Engineer: The target is a PilZ domain-containing protein from Oceanospirillales: MGAKKDQGVNPNRRMKERLPIPDLSIRVRQRSIFSLASDWRAAAGVDFNRYGLALQCNMPYKKGNRLYLSFRGPYISLDNVAAQVVSCERSGEGFRVGAVFLYWQEEEQYDVSFDNSLSRIERIYHDQYYSKASA

The starting nanobody, numbered sequentially along its chain, is: QVQLVETGGGLVQPGGSLRLSCTASGFTVSSYDMTWYRQAPGKQRELVAVIFRRNGRTNYTDSVRGRFTISRDNTKNMVYLQMNSLKPEDTAVYYCNVLGYDSWGQGTQVTVSS

Co-folded model of the target and the binder:
């Protein structure tokens, strides 16, 4: 906590760091009106917090695209999380895709249930990460 | 330094009411989205209610909707949670916070006992 110029409390500037999420299975589906089958694709989670994540994907996604995410892990089962792509850059043999979750984007549409569910996932990985860091 | 102090908890019978208060210092509550969370024994802390800074809109977790009301008093720099029709499952430590902030005060214990 350094003496920086704007030190007031601001949720967007006070957003928690993103955490590595090993062993979290993530599947991604892009919204399409011409597809009858759910075309879920595997993606590797790079980092995560309750407000957004980064994915390593085999295909690109355009900024502004809506994605639906499904999360699976030892104590995790969460489906139909809407997110919007905010960045997509070539990374290795694939693409690093940044996305923000939609549940918190509009005050009228703020979804407390998704906030609680995503916060639970964040806490699991926070505890794992910092538990391994302490002797 | 940012501080949030929760008060107003206690022991209450089912169907009763309590009003929790949160005194903020080091920042102005009207400039931030303010929340109440709760944590029951053995459970993860959960968001209960939020009041947004710009328009004063509120939202609640489903289990308290219609029973709990979040509000704020900008002149006193305080946030409140009015809890009506209390149930045993509302038993928890209640925390006030800024939405997205991950540092917590002591909280205030609410116990609903039959």
């Amino acid at each position: 906590m350094g003496a920086k110029k704007d030190q007031g409390v601001n949720p967007n500037r006070r957003m928690k760091e993103r955490l590595p999420i090993p062993d979290l299975s993530i599947r991604v589906r892009q919204r399409s009106i011409f597809s009858l089958a759910s075309d879920w694709r595997a993606a590797a989670g790079v980092d995560f917090n309750r407000y957004g994540l980064a994915l390593q994907c085999n295909m690109p996604y355009k900024k502004g695209n809506r994605l639906y995410l499904s999360f699976r892990g030892p104590y995790i089962s969460l489906d139909n999380v809407a997110a919007q792509v905010v960045s997509c850059e070539r990374s290795g043999e694939g693409f690093r895709v940044g996305a923000v979750f939609l549940y918190w984007q509009e005050e009228e549409q703020y979804d407390v249930s998704f906030d609680n569910s995503l916060s639970r996932i964040e806490r699991i990985y926070h505890d794992q990460y910092y538990s391994k860091a302490s002797a | 330094q940012v501080q949030l102090v929760e008060t107003g908890g206690g022991l209450v019978q089912p169907g009763g009411s309590l009003r929790l208060s949160c005194t903020a210092s080091g920042f102005t509550v009207s400039s931030y989205d303010m929340t109440w969370y709760r944590q029951a024994p053995g459970k993860q802390r959960e968001l209960v209610a939020v009041i947004f800074r710009r328009n004063g809109r509120t939202n609640y977790t489903d289990s308290v909707r219609g029973r709990f009301t979040i509000s704020r008093d900008n002149t006193k720099n305080m946030v409140y949670l009015q809890m009506n029709s209390l149930k045993p499952e509302d038993t928890a430590v209640y925390y006030c916070n800024v939405l997205g902030y991950d540092s917590w005060g002591q909280g205030t214990q609410v116990t609903v006992s039959s």

Analyst: Every structure and effect on binding here comes from computation rather than experiment.

Engineer: What happens with Asn59 to Gln in the binder's CDR2 and Tyr101 to Asn in CDR3?

Analyst: The pair is expected to enhance affinity, so this candidate becomes the parent. Gln59 keeps the hydrogen bond to target Tyr110's backbone and adds one to Val112's. Tyr101 only grazes target Arg50, whereas Asn101 hydrogen-bonds to target Asn10's backbone. The pose also shifts, and binder Arg57 stops packing against target Glu108, so neither replacement can take sole credit.

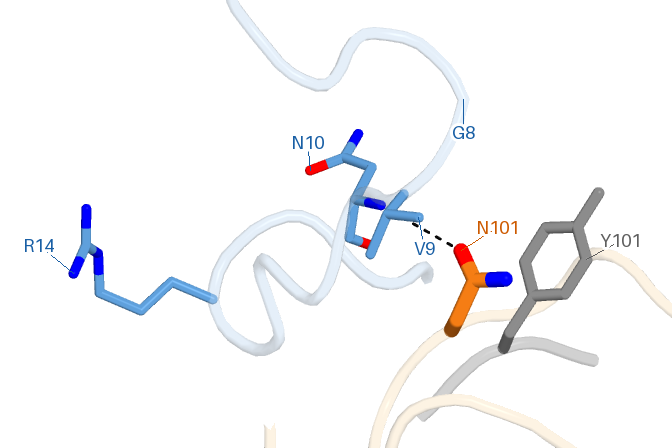
Tyr101 to Asn near target Val9 and Asn10, with the old side chain gray, the new one orange and target residues blue. The close-ups each come from a single predicted structure, whose polar contacts are dashed; the text goes by what most predictions agree on, which may be fewer bonds.

Engineer: How about Tyr32 to Thr in CDR1 with Val50 to Phe in CDR2?

Analyst: That is a large predicted loss. In the parent, Tyr32 rests against target Val9, and Val50 against target Tyr110. The candidate has no reliable pose, so lost packing with threonine and crowding by phenylalanine remain guesses.

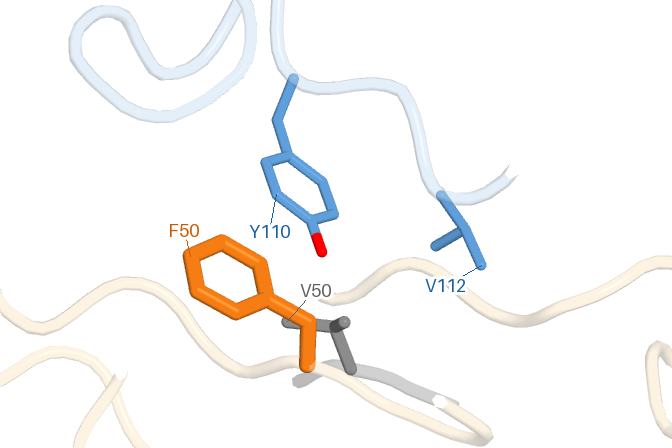
Val50 to Phe beside target Tyr110 and Val112.

Engineer: And Asp33 to Glu in CDR1 with Leu99 to Ile in CDR3?

Analyst: They are expected to reduce affinity. Isoleucine retains leucine's contact with target Tyr110. Asp33 has no consistent partner, but the longer Glu33 approaches target Glu107, and the negative charges may repel.

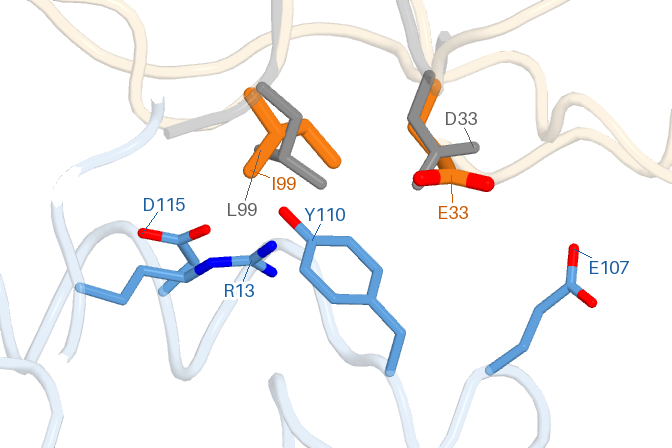
Leu99 to Ile and Asp33 to Glu, with target Glu107 and Tyr110.

Engineer: What about Asp33 to Ser and Leu99 to Phe?

Analyst: A large loss is predicted. Leu99 meets target Tyr110 in the parent, but this candidate cannot be placed with confidence, leaving the cause unclear.

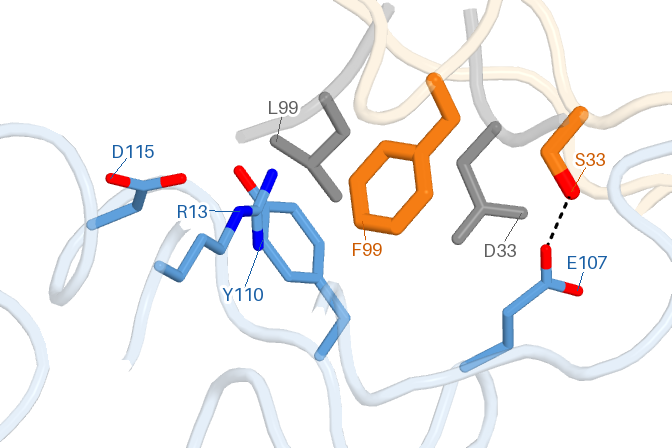
Leu99 to Phe and Asp33 to Ser, with target Glu107, Tyr110 and Asp115.

Engineer: And Leu99 to Trp alone?

Analyst: This brings a predicted gain and is carried forward. Where leucine packs only against target Tyr110, tryptophan also reaches target Met1, Tyr51 and Trp104, and hydrogen-bonds to Asp115. Its broad ring and NH donor appear to suit an aromatic patch with an acidic neighbor. Leucine, isoleucine and phenylalanine lack that donor.

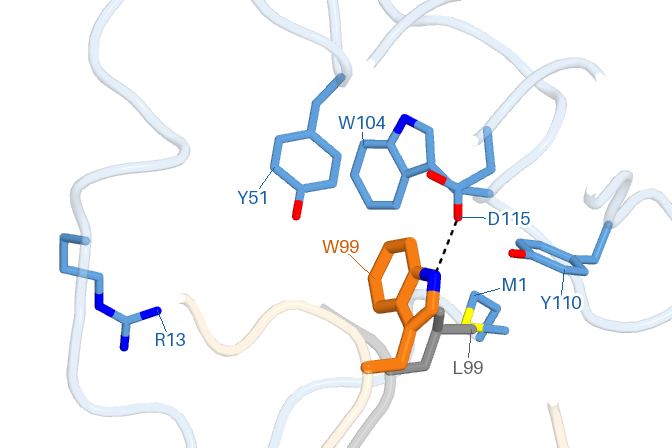
Leu99 to Trp among target Met1, Tyr51, Trp104, Tyr110 and Asp115.

Engineer: What does Ser31 to Ala in CDR1 do?

Analyst: Predicted affinity is essentially unchanged, and the parent stays. Serine has no stable contact, and alanine merely brushes target Asp6. New packing of binder Tyr32 against target Asp6, and binder Thr61 against target Val112, brings no evident benefit.

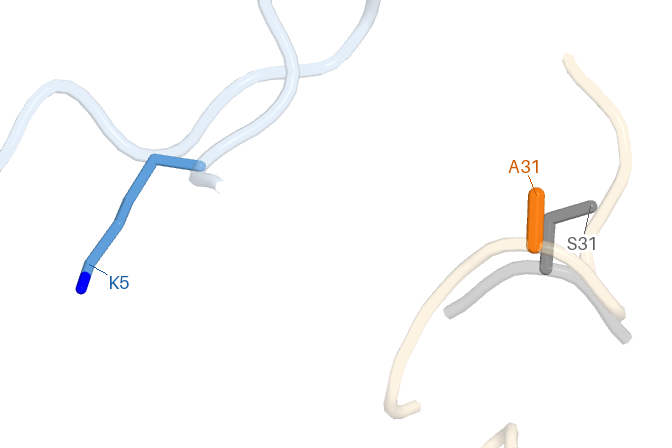
Ser31 to Ala, with target Lys5.

Engineer: How do Arg53 to Asn in CDR2 and Trp99 to Leu fare?

Analyst: Together they give a predicted loss. Binder position 53 gives up a faint contact with target Ala3. Leu99 keeps only target Tyr110, losing the wider packing and the bond to target Asp115. Given tryptophan's effect alone, its removal probably matters more.

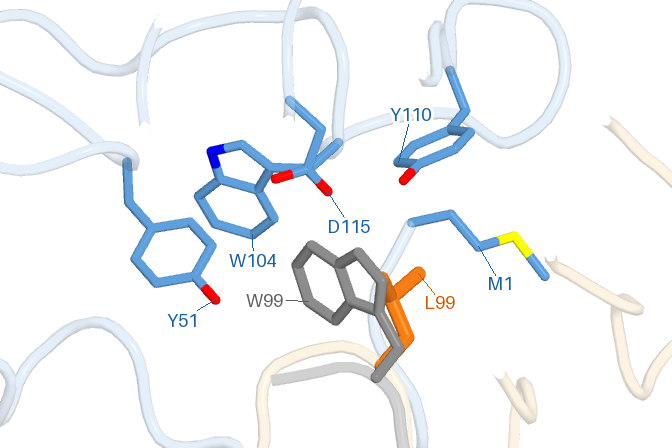
Trp99 to Leu among target Tyr51, Trp104, Tyr110 and Asp115.

Engineer: What about Arg53 to Glu with Asn101 to Glu?

Analyst: These are expected to reduce affinity sharply. The parent's Arg53 skims target Ala3, and its Asn101 skims target Val9, Asn10 and Pro11. Such light contacts do not explain the result, and no dependable pose emerges to show what the added negative charge does.

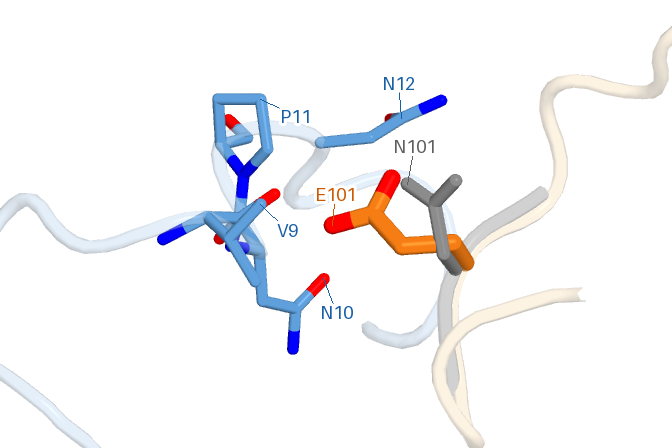
Asn101 to Glu, laid onto the parent's pose, near target Val9, Asn10 and Pro11.

Engineer: And Phe27 to Gln with Tyr32 to Arg, both in CDR1?

Analyst: The prediction is a loss. Both original rings lie against target Val9, while neither replacement holds a steady contact. That small hydrophobic side chain seems better served by aromatic surfaces than by flexible polar groups.

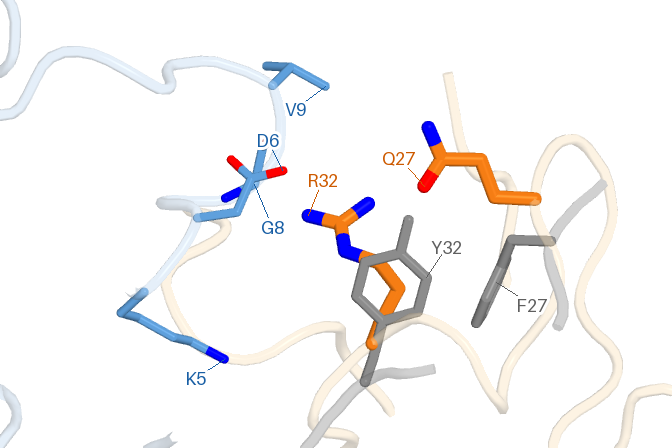
Tyr32 to Arg and Phe27 to Gln, with target Asp6 and Val9.

Engineer: What follows from Phe52 to Arg in CDR2?

Analyst: This replacement alone causes a large predicted loss. Phe52 sits against target Met1, Glu107 and Tyr110. Arginine might seem a match for that glutamate, but the candidate has no trustworthy pose, suggesting that the ring's packing matters more.

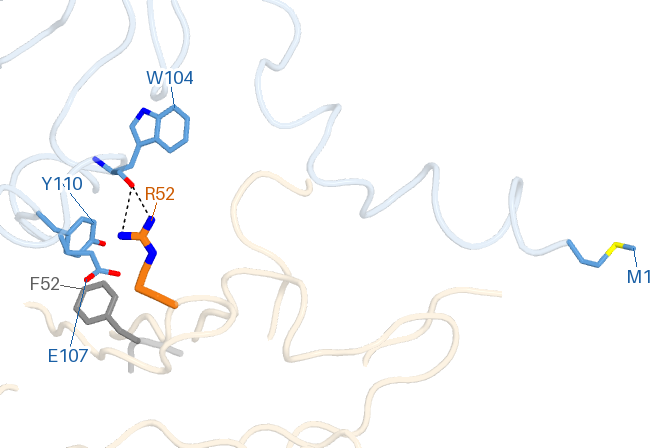
Phe52 to Arg beside target Met1, Glu107 and Tyr110.

Engineer: How about Gln59 to Tyr with Gly100 to Ser in CDR3?

Analyst: The combination is expected to reduce affinity greatly, and its placement is uncertain. The parent's Gln59 bonds to the target backbone at Tyr110 and Val112, while its Gly100 lightly touches target Asn10, Arg50 and Tyr51. Losing either the amide or glycine's flexibility could be responsible.

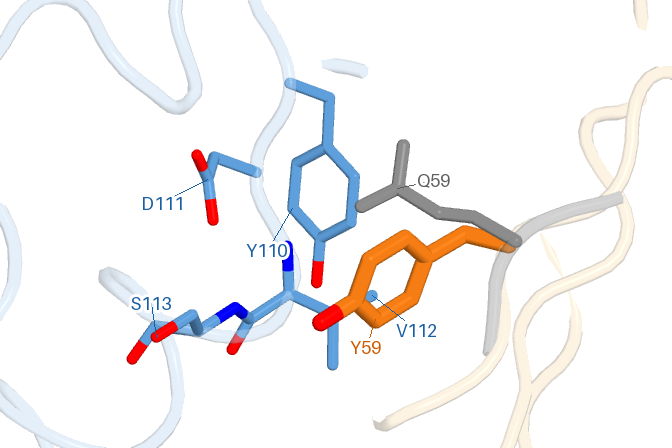
Gln59 to Tyr, laid onto the parent's pose, near target Tyr110 and Val112.

Engineer: And Asn55 to Thr in CDR2 with Asp102 to Glu in CDR3?

Analyst: A predicted gain makes this candidate the new parent. Asn55 hardly reaches target Glu107, whereas Thr55 packs against it and forms a hydrogen bond. Asp102 only grazes target Asn12, but Glu102 lies against target Lys16 and forms salt bridges with it and Arg50, plausibly through its extra reach. Either replacement, or both, may contribute.

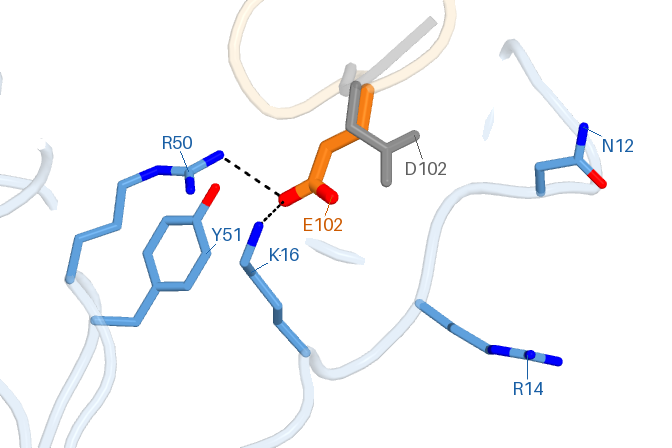
Asp102 to Glu near target Asn12, Lys16 and Arg50.

Engineer: What happens with Trp99 to Arg and Asn101 to Ser?

Analyst: The predicted loss is large. Arg99 still meets target Trp104 and Tyr110, but loses target Met1, Tyr51 and the hydrogen bonds that the parent's tryptophan makes to Tyr110 and Asp115. Binder position 101 has no steady contact either way. Added packing of binder Leu47 against target Asp115 does not compensate.

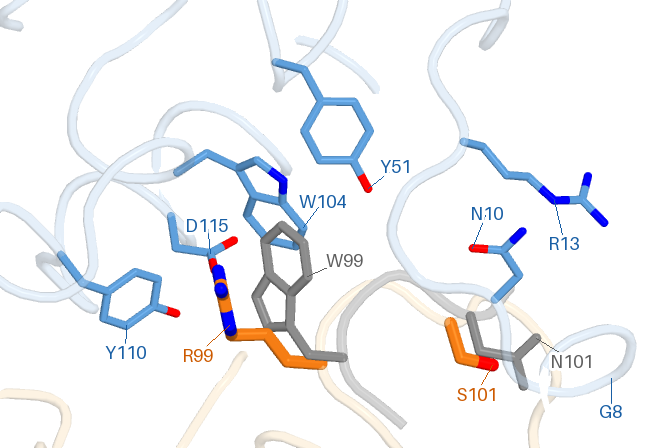
Trp99 to Arg and Asn101 to Ser, with target Asn10, Trp104, Tyr110 and Asp115.

Engineer: And Gln59 to Asn with Trp99 to Arg?

Analyst: Again, a large loss is expected. The pose shifts and binder Leu47 meets target Asp115, while Asn59 preserves glutamine's contacts. Arg99 sheds the same interactions as before, making it the likely cause, although neither candidate isolates it.

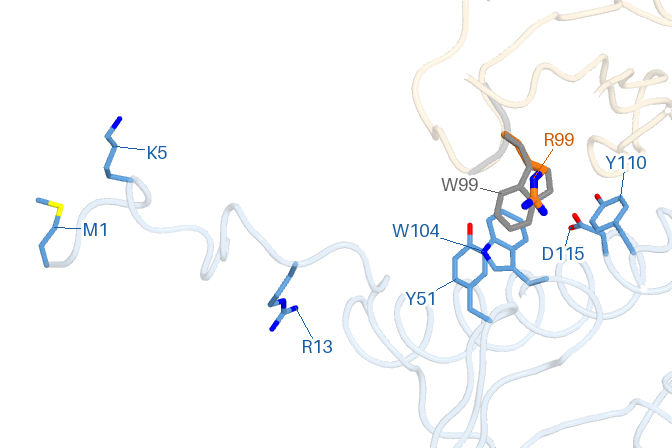
Trp99 to Arg among target Met1, Tyr51, Trp104, Tyr110 and Asp115.

Engineer: What about Val98 to Met with Gly100 to Glu in CDR3?

Analyst: This pair is expected to reduce affinity. Target Val9 loses its packing with both binder position 98 and binder Phe27. Gly100 brushes target Arg13 and Tyr51, and Glu100 merely brushes target Arg50 and Tyr51, with no salt bridge. The disturbed hydrophobic cluster may explain the loss.

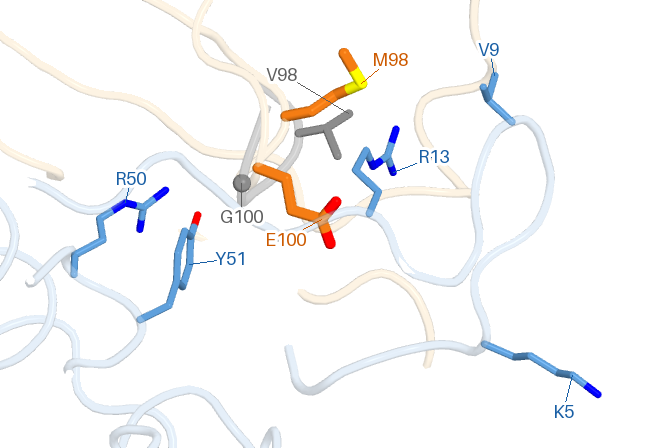
Gly100 to Glu and Val98 to Met, with target Val9, Arg50 and Tyr51.

Engineer: Which design comes out best overall?

Analyst: It carries Asn55 to Thr, Asn59 to Gln, Leu99 to Trp, Tyr101 to Asn and Asp102 to Glu, with a confidently modelled interface and a large predicted gain over the start: QVQLVETGGGLVQPGGSLRLSCTASGFTVSSYDMTWYRQAPGKQRELVAVIFRRTGRTQYTDSVRGRFTISRDNTKNMVYLQMNSLKPEDTAVYYCNVWGNESWGQGTQVTVSS

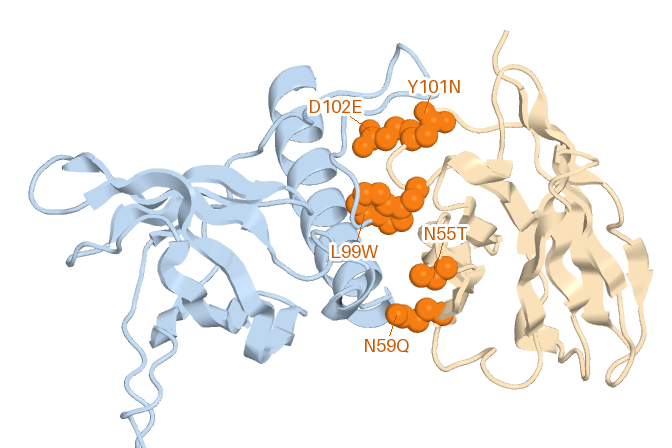
The final complex, with the target pale blue, the binder pale orange and side chains that differ from the start as orange spheres.

Engineer: What does this target want from a binder?

Analyst: The predictions favor tryptophan at binder position 99, covering the target's aromatic patch and bonding to its Asp115, with binder Phe52 and Val50 also against target Tyr110. They favor hydrophobic cover for target Val9 from binder Val2, Phe27, Tyr32 and Val98.

Around these, the favored design offers an amide at 59 for the target backbone, threonine at 55 for target Glu107, and glutamate at 102 for target Lys16 and Arg50. Framework Gln44 and Leu47, never varied, engage the target helix spanning Val112 to Arg123.

The predictions disfavor arginine at binder position 52. Less certainly, because the replacements come in pairs, they also disfavor arginine at 99, polar substitutes for the CDR1 rings, larger residues at 98 and 100, and an acid reaching toward target Glu107.